Designing a minibinder against a DUF6984 protein

The target is a bacterial DUF6984 domain-containing protein, possibly a single domain of it. Its site spans strands and loops, combining a hydrophobic patch with an acidic cluster.

Target sequence: MELNRKPTNQEVKLITLLLDKSGLSFPDDWYKKLLVCQINDGEMRSLHLFPEGKIIENRSFGEQISEYQFKDSDGVDVIVSLNIDDNGELFELDIWKTNFEKLIQLPD

Starting binder, 67 residues: SREELEEQLEYYEEQLEVIREQIKSLQERIEKAGGNDPALIAELYALYRAAMAVRRNIRRVTYQLAQ

Structure prediction before any mutation:
Amino acid sequence: MELNRKPTNQEVKLITLLLDKSGLSFPDDWYKKLLVCQINDGEMRSLHLFPEGKIIENRSFGEQISEYQFKDSDGVDVIVSLNIDDNGELFELDIWKTNFEKLIQLPD
Amino acid sequence: SREELEEQLEYYEEQLEVIREQIKSLQERIEKAGGNDPALIAELYALYRAAMAVRRNIRRVTYQLAQ
């Protein structure tokens, strides 16, 4: 895995949008303790999410809690999923550009 | 076992390639229909959801193989 880092402002905004769409309650300061690591999946900017700044071994996907679709700068559909692990903790921001090419721009 | 994981990974990768071709074909059909065929668009979104599920399985198995 790549070294964990703090999420960028654009990443926080996107995760916030997905959290709002989920209807689930998370602490107001969820982003302050969050570390992220970019997933090596063709530069689509998907992220592993590590709440509380912990590297947690043996985490399992639990469920997708929300989904969002936008068009990249070249007009190609991009699907974003926010996933939690089997303990209900933030797990993954899955970003997939539907022509399997690298993402040009995160949405504002 | 590792052999089971490698077989699963190959299976999921084959599934994703099939879905990739279906998406490409359907995107071309939607373009030829003028971009506003609701039934084709719904079919495309179903393929998007299927691809996302397979991608998640590939990630899971890839992580397990790296252990």

The target's patch includes Ile79, Trp96 and Phe100, and its acidic cluster comprises Asp41, Glu92 and Asp94. Below, residues belong to the binder unless marked as the target's. Each design is made from and compared with the template, the best design so far. All structures and changes in binding come from computation, not measurement.

1. Problem: What does p.Tyr48Leu in helix 2 do? Solution: The design is predicted to bind worse. Tyr48 hydrogen-bonds to target Asp77 and lies against target Asp77, Ile79, Trp96 and Thr98. Leucine reaches only the threonine, suggesting that the broad ring and its hydroxyl matter.

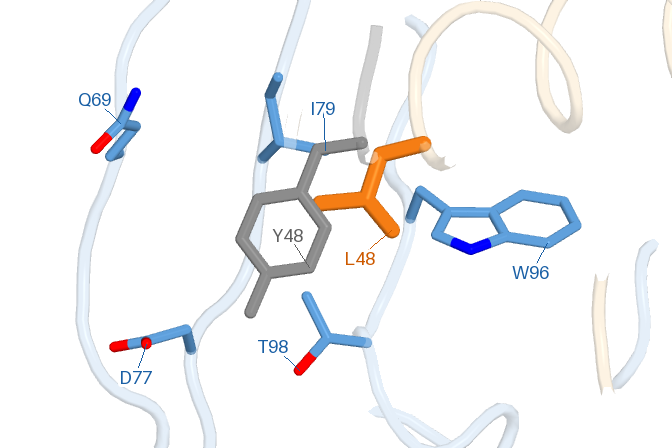
The p.Tyr48Leu substitution, old side chain gray and new orange, with target residues including Asp77, Trp96 and Thr98 in blue. These views use one predicted model apiece and draw its polar contacts as dashes; the discussion ignores those that don't recur across predictions.

2. Problem: What follows from p.Glu31Ala in helix 1 with p.Ala53Glu in helix 2? Solution: The modelled interface improves, and both substitutions enter the template. Neither position contacts the target steadily, so the effect is presumably indirect. Gln27 and Tyr48 gain hydrogen bonds to target Thr98 and Tyr63 meets target Phe91, while Arg55 loses its salt bridge to target Asp41.

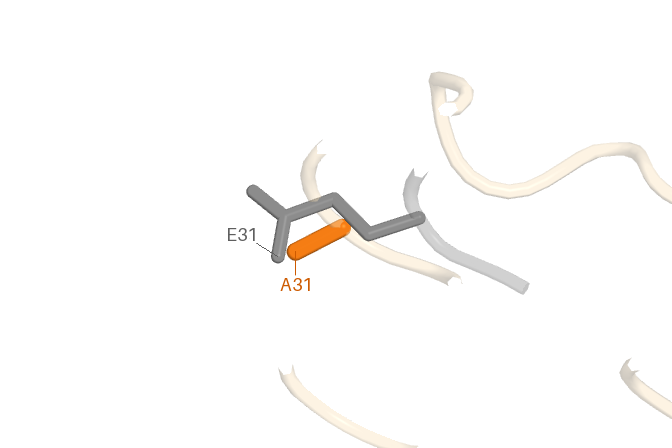
The p.Glu31Ala substitution, with no target residue near enough to draw.

3. Problem: How do p.Arg20Val in helix 1 and p.Ala51Ile in helix 2 fare? Solution: They are predicted to destabilize the complex. Position 20 still meets target Phe100, which Ile51 now reaches alongside target Trp96. However, Tyr48 leaves target Asp77 and Gln27 loses its hydrogen bond, perhaps because the branched side chains disturb nearby packing.

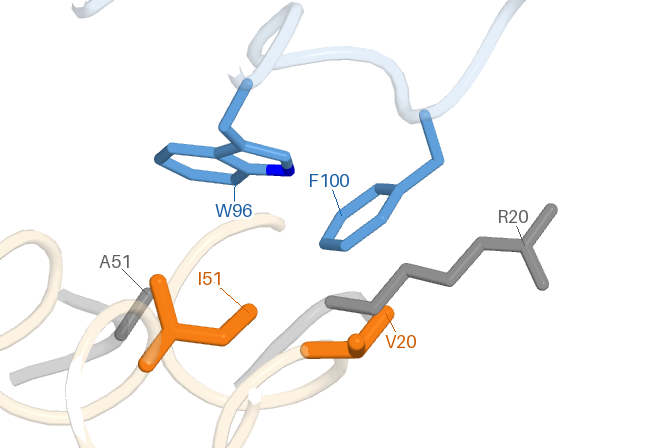
Substitutions p.Ala51Ile and p.Arg20Val with target Trp96 and Phe100.

4. Problem: What if p.Leu16Ile in helix 1 accompanies p.Tyr48Leu? Solution: Predicted binding is far worse. Position 16 stays against target Phe100. Leu48 retains hydrophobic contacts but cannot form tyrosine's hydrogen bonds to target Asp77 and Thr98, a likely cost given design 1.

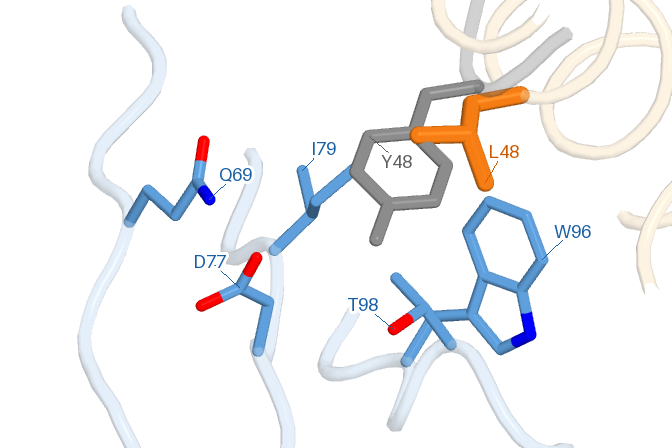
Substitution p.Tyr48Leu with target Asp77, Ile79, Trp96 and Thr98.

5. Problem: What comes of p.Arg20Phe and p.Gln27Asn, both in helix 1? Solution: The modelled interface deteriorates sharply. Phe20 touches target Asn99 as well as Phe100, but the shorter Asn27 loses the hydrogen bond to target Thr98. Tyr48, Arg49 and Tyr63 also lose contacts. This pair alone cannot show which substitution is responsible.

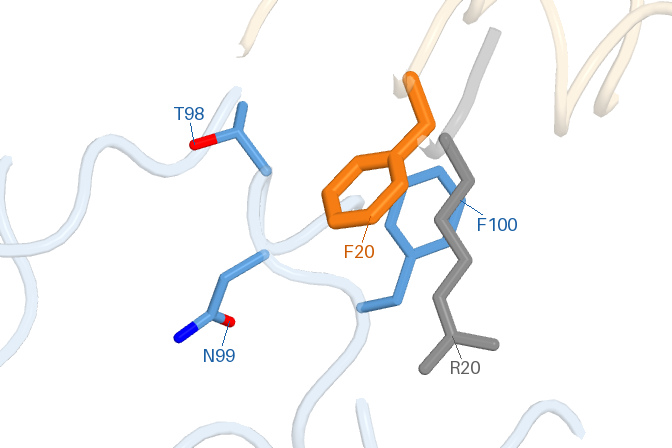
Substitution p.Arg20Phe with target Thr98, Asn99 and Phe100.

6. Problem: How do p.Ile23His in helix 1 and p.Arg56Ser in helix 2 affect the complex? Solution: They are predicted to destabilize it greatly. Position 23 trades target Trp96 for Thr98, and Ser56 only grazes target Phe61, where arginine rests in the template. Reduced cover of either aromatic ring could explain this.

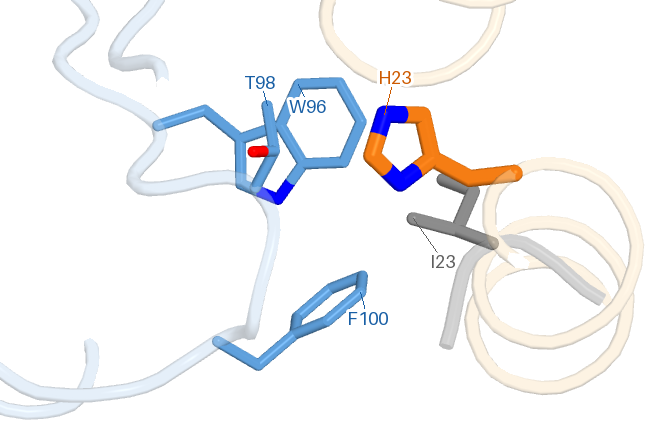
Substitution p.Ile23His with target Trp96, Thr98 and Phe100.

7. Problem: What happens with p.Tyr48Trp and p.Arg59Tyr in helix 2? Solution: The design is predicted to bind worse. Trp48 keeps tyrosine's packing partners without its hydrogen bonds. Tyr59 hydrogen-bonds to target Asp41, Ser46 and Asp94, but gives up arginine's salt bridges to target Glu92 and Asp94. Either loss may contribute.

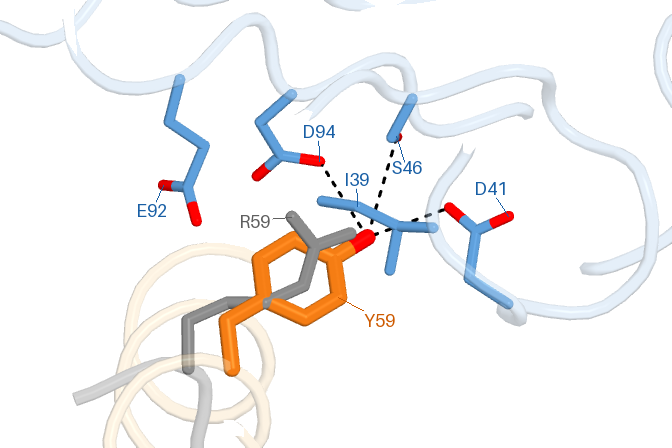
Substitution p.Arg59Tyr with target Asp41, Ser46, Glu92 and Asp94.

8. Problem: What does p.Arg59Tyr do alone? Solution: The modelled interface deteriorates. Tyr59 again exchanges salt bridges for hydrogen bonds. Although it touches more of the target, the acidic cluster appears to prefer a positive charge to a neutral ring.

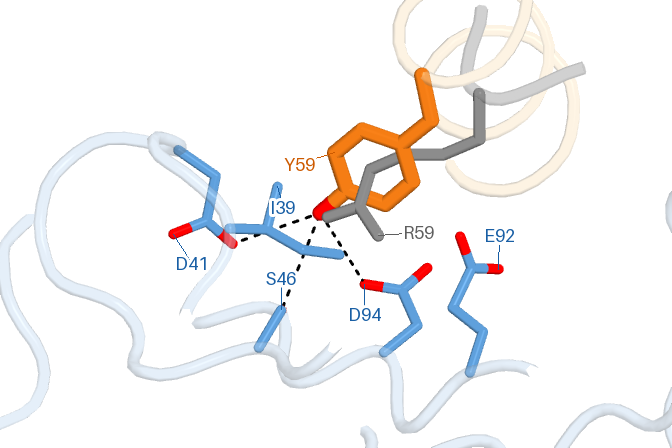
Substitution p.Arg59Tyr with target Ile39, Asp41, Glu92 and Asp94.

9. Problem: How does p.Leu16Gln compare with the template? Solution: Predicted binding is about the same, and the template stays. Glutamine lies against target Phe100 as leucine does, so this contact apparently tolerates a polar tip.

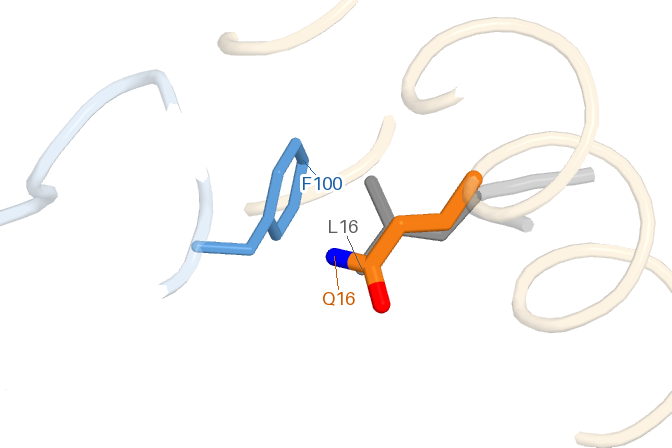
Substitution p.Leu16Gln with target Phe100.

10. Problem: What results from p.Ala51Ile with p.Arg56Leu? Solution: The pair is predicted to destabilize the complex. Leu56 preserves the contact with target Phe61. Ile51 again reaches target Phe100, while Leu16 loses it. Together with design 3, this hints at crowding, although p.Ala51Ile is not isolated in either.

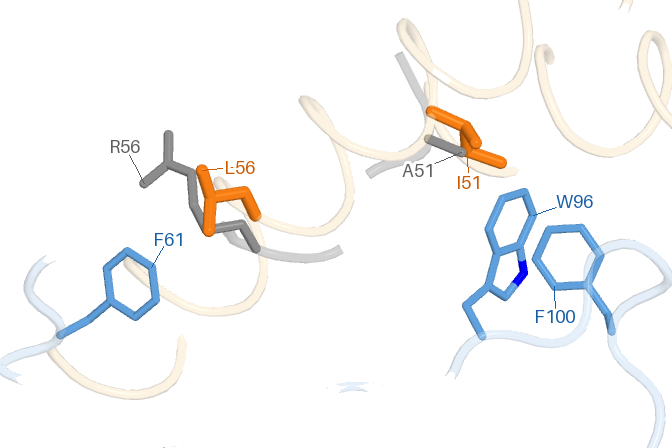
Substitutions p.Ala51Ile and p.Arg56Leu with target Phe61, Trp96 and Phe100.

11. Problem: What is the effect of p.Tyr48Thr with p.Arg59Asn? Solution: The design is predicted to bind far worse. Thr48 loses tyrosine's hydrogen bonds, Asn59 merely brushes target Ile39 and Glu92, and the binder shifts position. Removing both the ring and the charge probably loosens its anchoring.

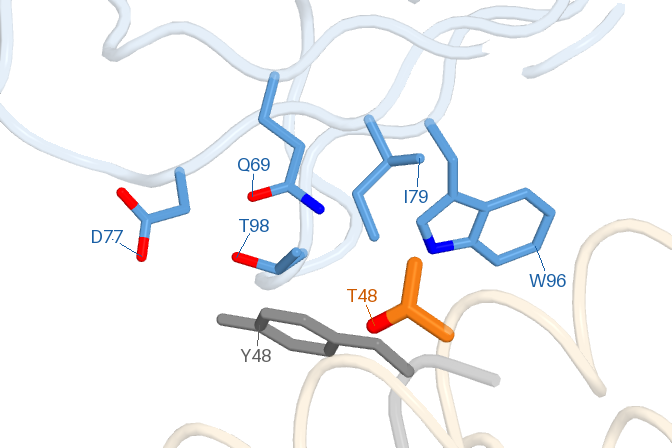
Substitution p.Tyr48Thr with target Asp77, Ile79, Trp96 and Thr98.

12. Problem: How do p.Arg49Asp and p.Tyr63Arg in helix 2 fare? Solution: They are predicted to stabilize the complex, and both are carried forward. Position 49 loses its salt bridge to target Glu67. Position 63 leaves target His48, stays against target Phe91 and gains a salt bridge to target Glu92, while Gln67 hydrogen-bonds to target Asn58. More positive charge at the acidic cluster plausibly helps, but neither substitution is isolated.

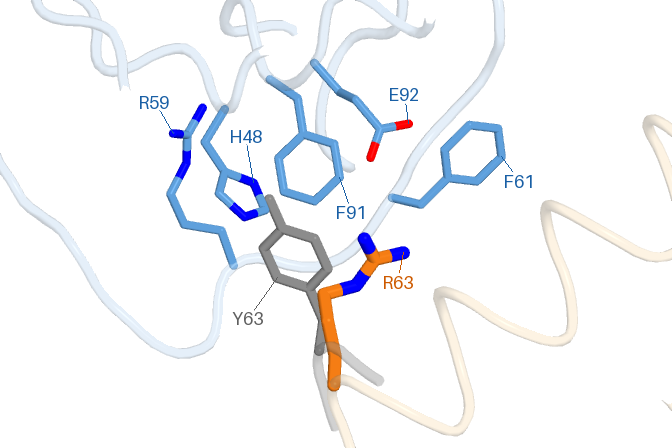
Substitution p.Tyr63Arg with target His48, Phe91 and Glu92.

13. Problem: What does p.Gln27Asn do alone? Solution: The design is predicted to bind better and becomes the template. Positions 27 and 48 both lose hydrogen bonds to target Thr98, so the contacts do not explain the gain. The result points toward p.Arg20Phe as the liability in design 5, although the templates differ.

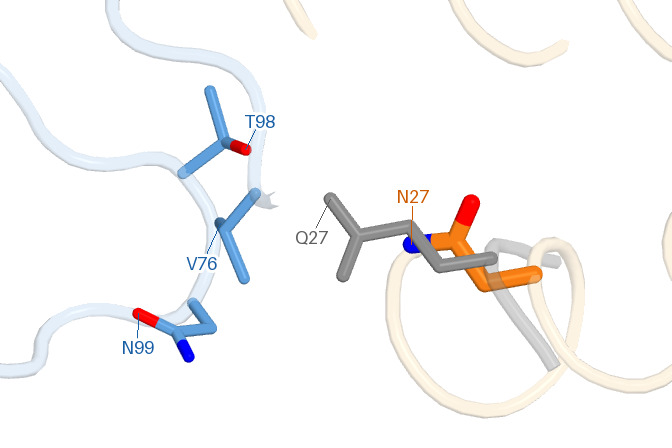
Substitution p.Gln27Asn with target Val76, Thr98 and Asn99.

14. Problem: What if p.Leu16Gln joins p.Tyr45Arg, a helix 2 substitution? Solution: The modelled interface holds about level, and neither is kept. Gln16 still meets target Phe100. Tyr45 only skims target Gln69, whereas Arg45 forms a salt bridge to target Glu67, with no evident net benefit. Arg63 loses contact with target Phe91.

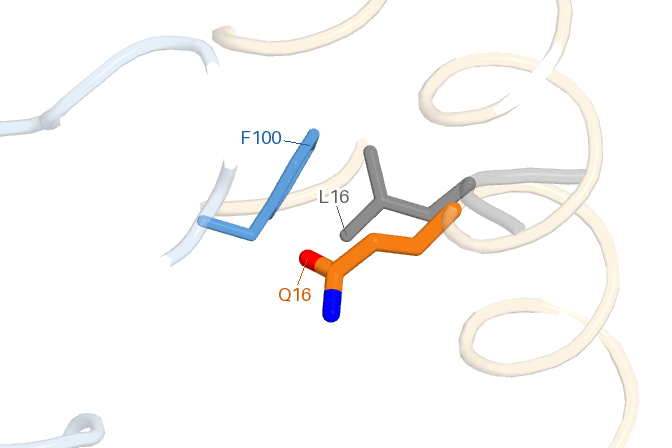
Substitution p.Leu16Gln beside target Phe100.

15. Problem: What follows from p.Glu28Val in helix 1 with p.Tyr48Glu? Solution: The modelled interface deteriorates greatly. Position 28 has no lasting target contact either way. Glu48 loses target Asp77 and Thr98, and its negative charge probably suits neither that aspartate nor the hydrophobic patch.

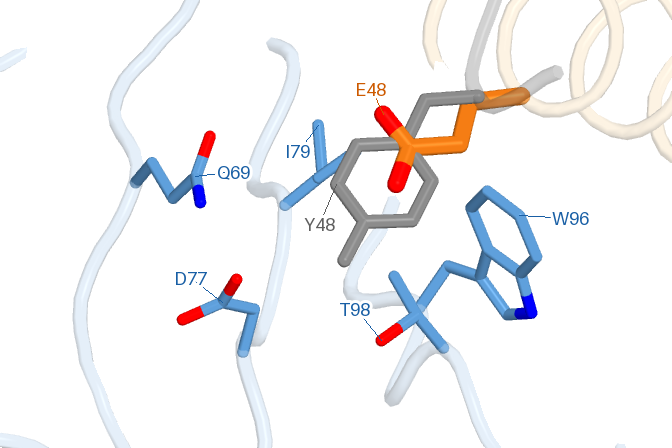
Substitution p.Tyr48Glu with target Asp77, Ile79, Trp96 and Thr98.

16. Problem: What comes of p.Glu13Lys in helix 1 with p.Arg63Phe? Solution: Worse binding is predicted. Position 13 makes no steady contact before or after. Phe63 loses the salt bridge to target Glu92 and the packing against target Phe91, while Asp49 sits near the like-charged target Glu67. These changes plausibly account for the decline.

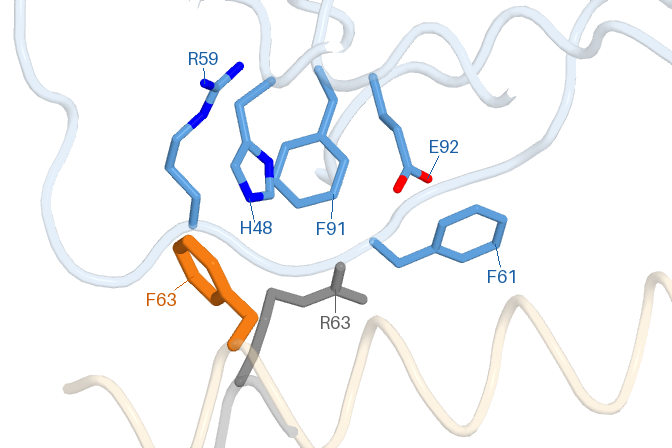
Substitution p.Arg63Phe with target His48, Phe91 and Glu92.

17. Problem: What happens with p.Tyr48Glu and p.Arg55Tyr in helix 2? Solution: They are predicted to destabilize the complex greatly. The binder cannot be placed reliably, so its new contacts are unknown. In the template, Arg55 pairs with target Asp94 and lies against target Trp96, so replacing it along with Tyr48 probably removes central anchors.

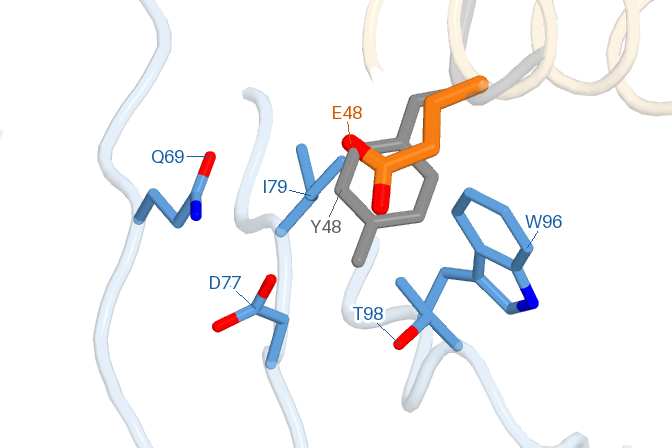
Substitution p.Tyr48Glu, overlaid on the template's pose, with target Asp77, Ile79, Trp96 and Thr98.

Design 13 is the best overall, carrying p.Gln27Asn, p.Glu31Ala, p.Arg49Asp, p.Ala53Glu and p.Tyr63Arg. It is predicted to bind far better than the start, and its interface is modelled with confidence.

Final sequence: SREELEEQLEYYEEQLEVIREQIKSLNERIAKAGGNDPALIAELYALYDAAMEVRRNIRRVTRQLAQ

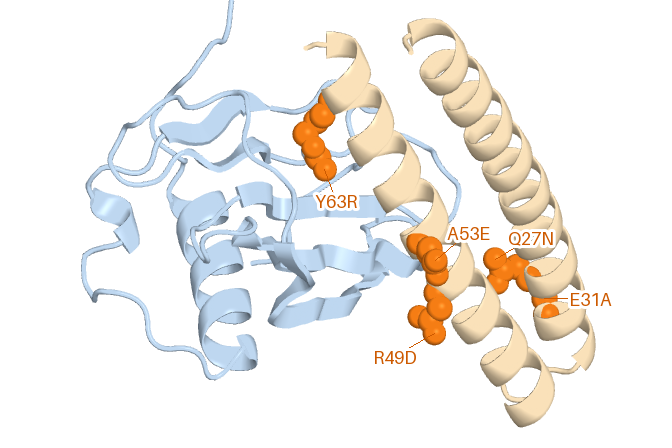
The final complex, target pale blue and binder pale orange, with side chains that differ from the start as orange spheres.

The predictions favor tyrosine at binder position 48, where its ring covers target Ile79 and Trp96 and its hydroxyl can reach target Asp77. They also favor arginines at 55, 59 and 63 facing the acidic cluster, with the most direct evidence at 59. Around these, Ile23, a small Ala51 and Met52 cover target Trp96, Leu16 and Arg20 meet target Phe100, and Arg56 rests against target Phe61. Position 16 tolerates glutamine, and position 27 does better with asparagine than glutamine in the final setting.

The predictions disfavor smaller or acidic side chains at 48 and neutral replacements for the arginines at the acidic cluster. Paired substitutions also caution against phenylalanine at 20, added bulk at 51, and histidine at 23 with serine at 56. Suitable shape and charge appear to matter more than simply adding contacts.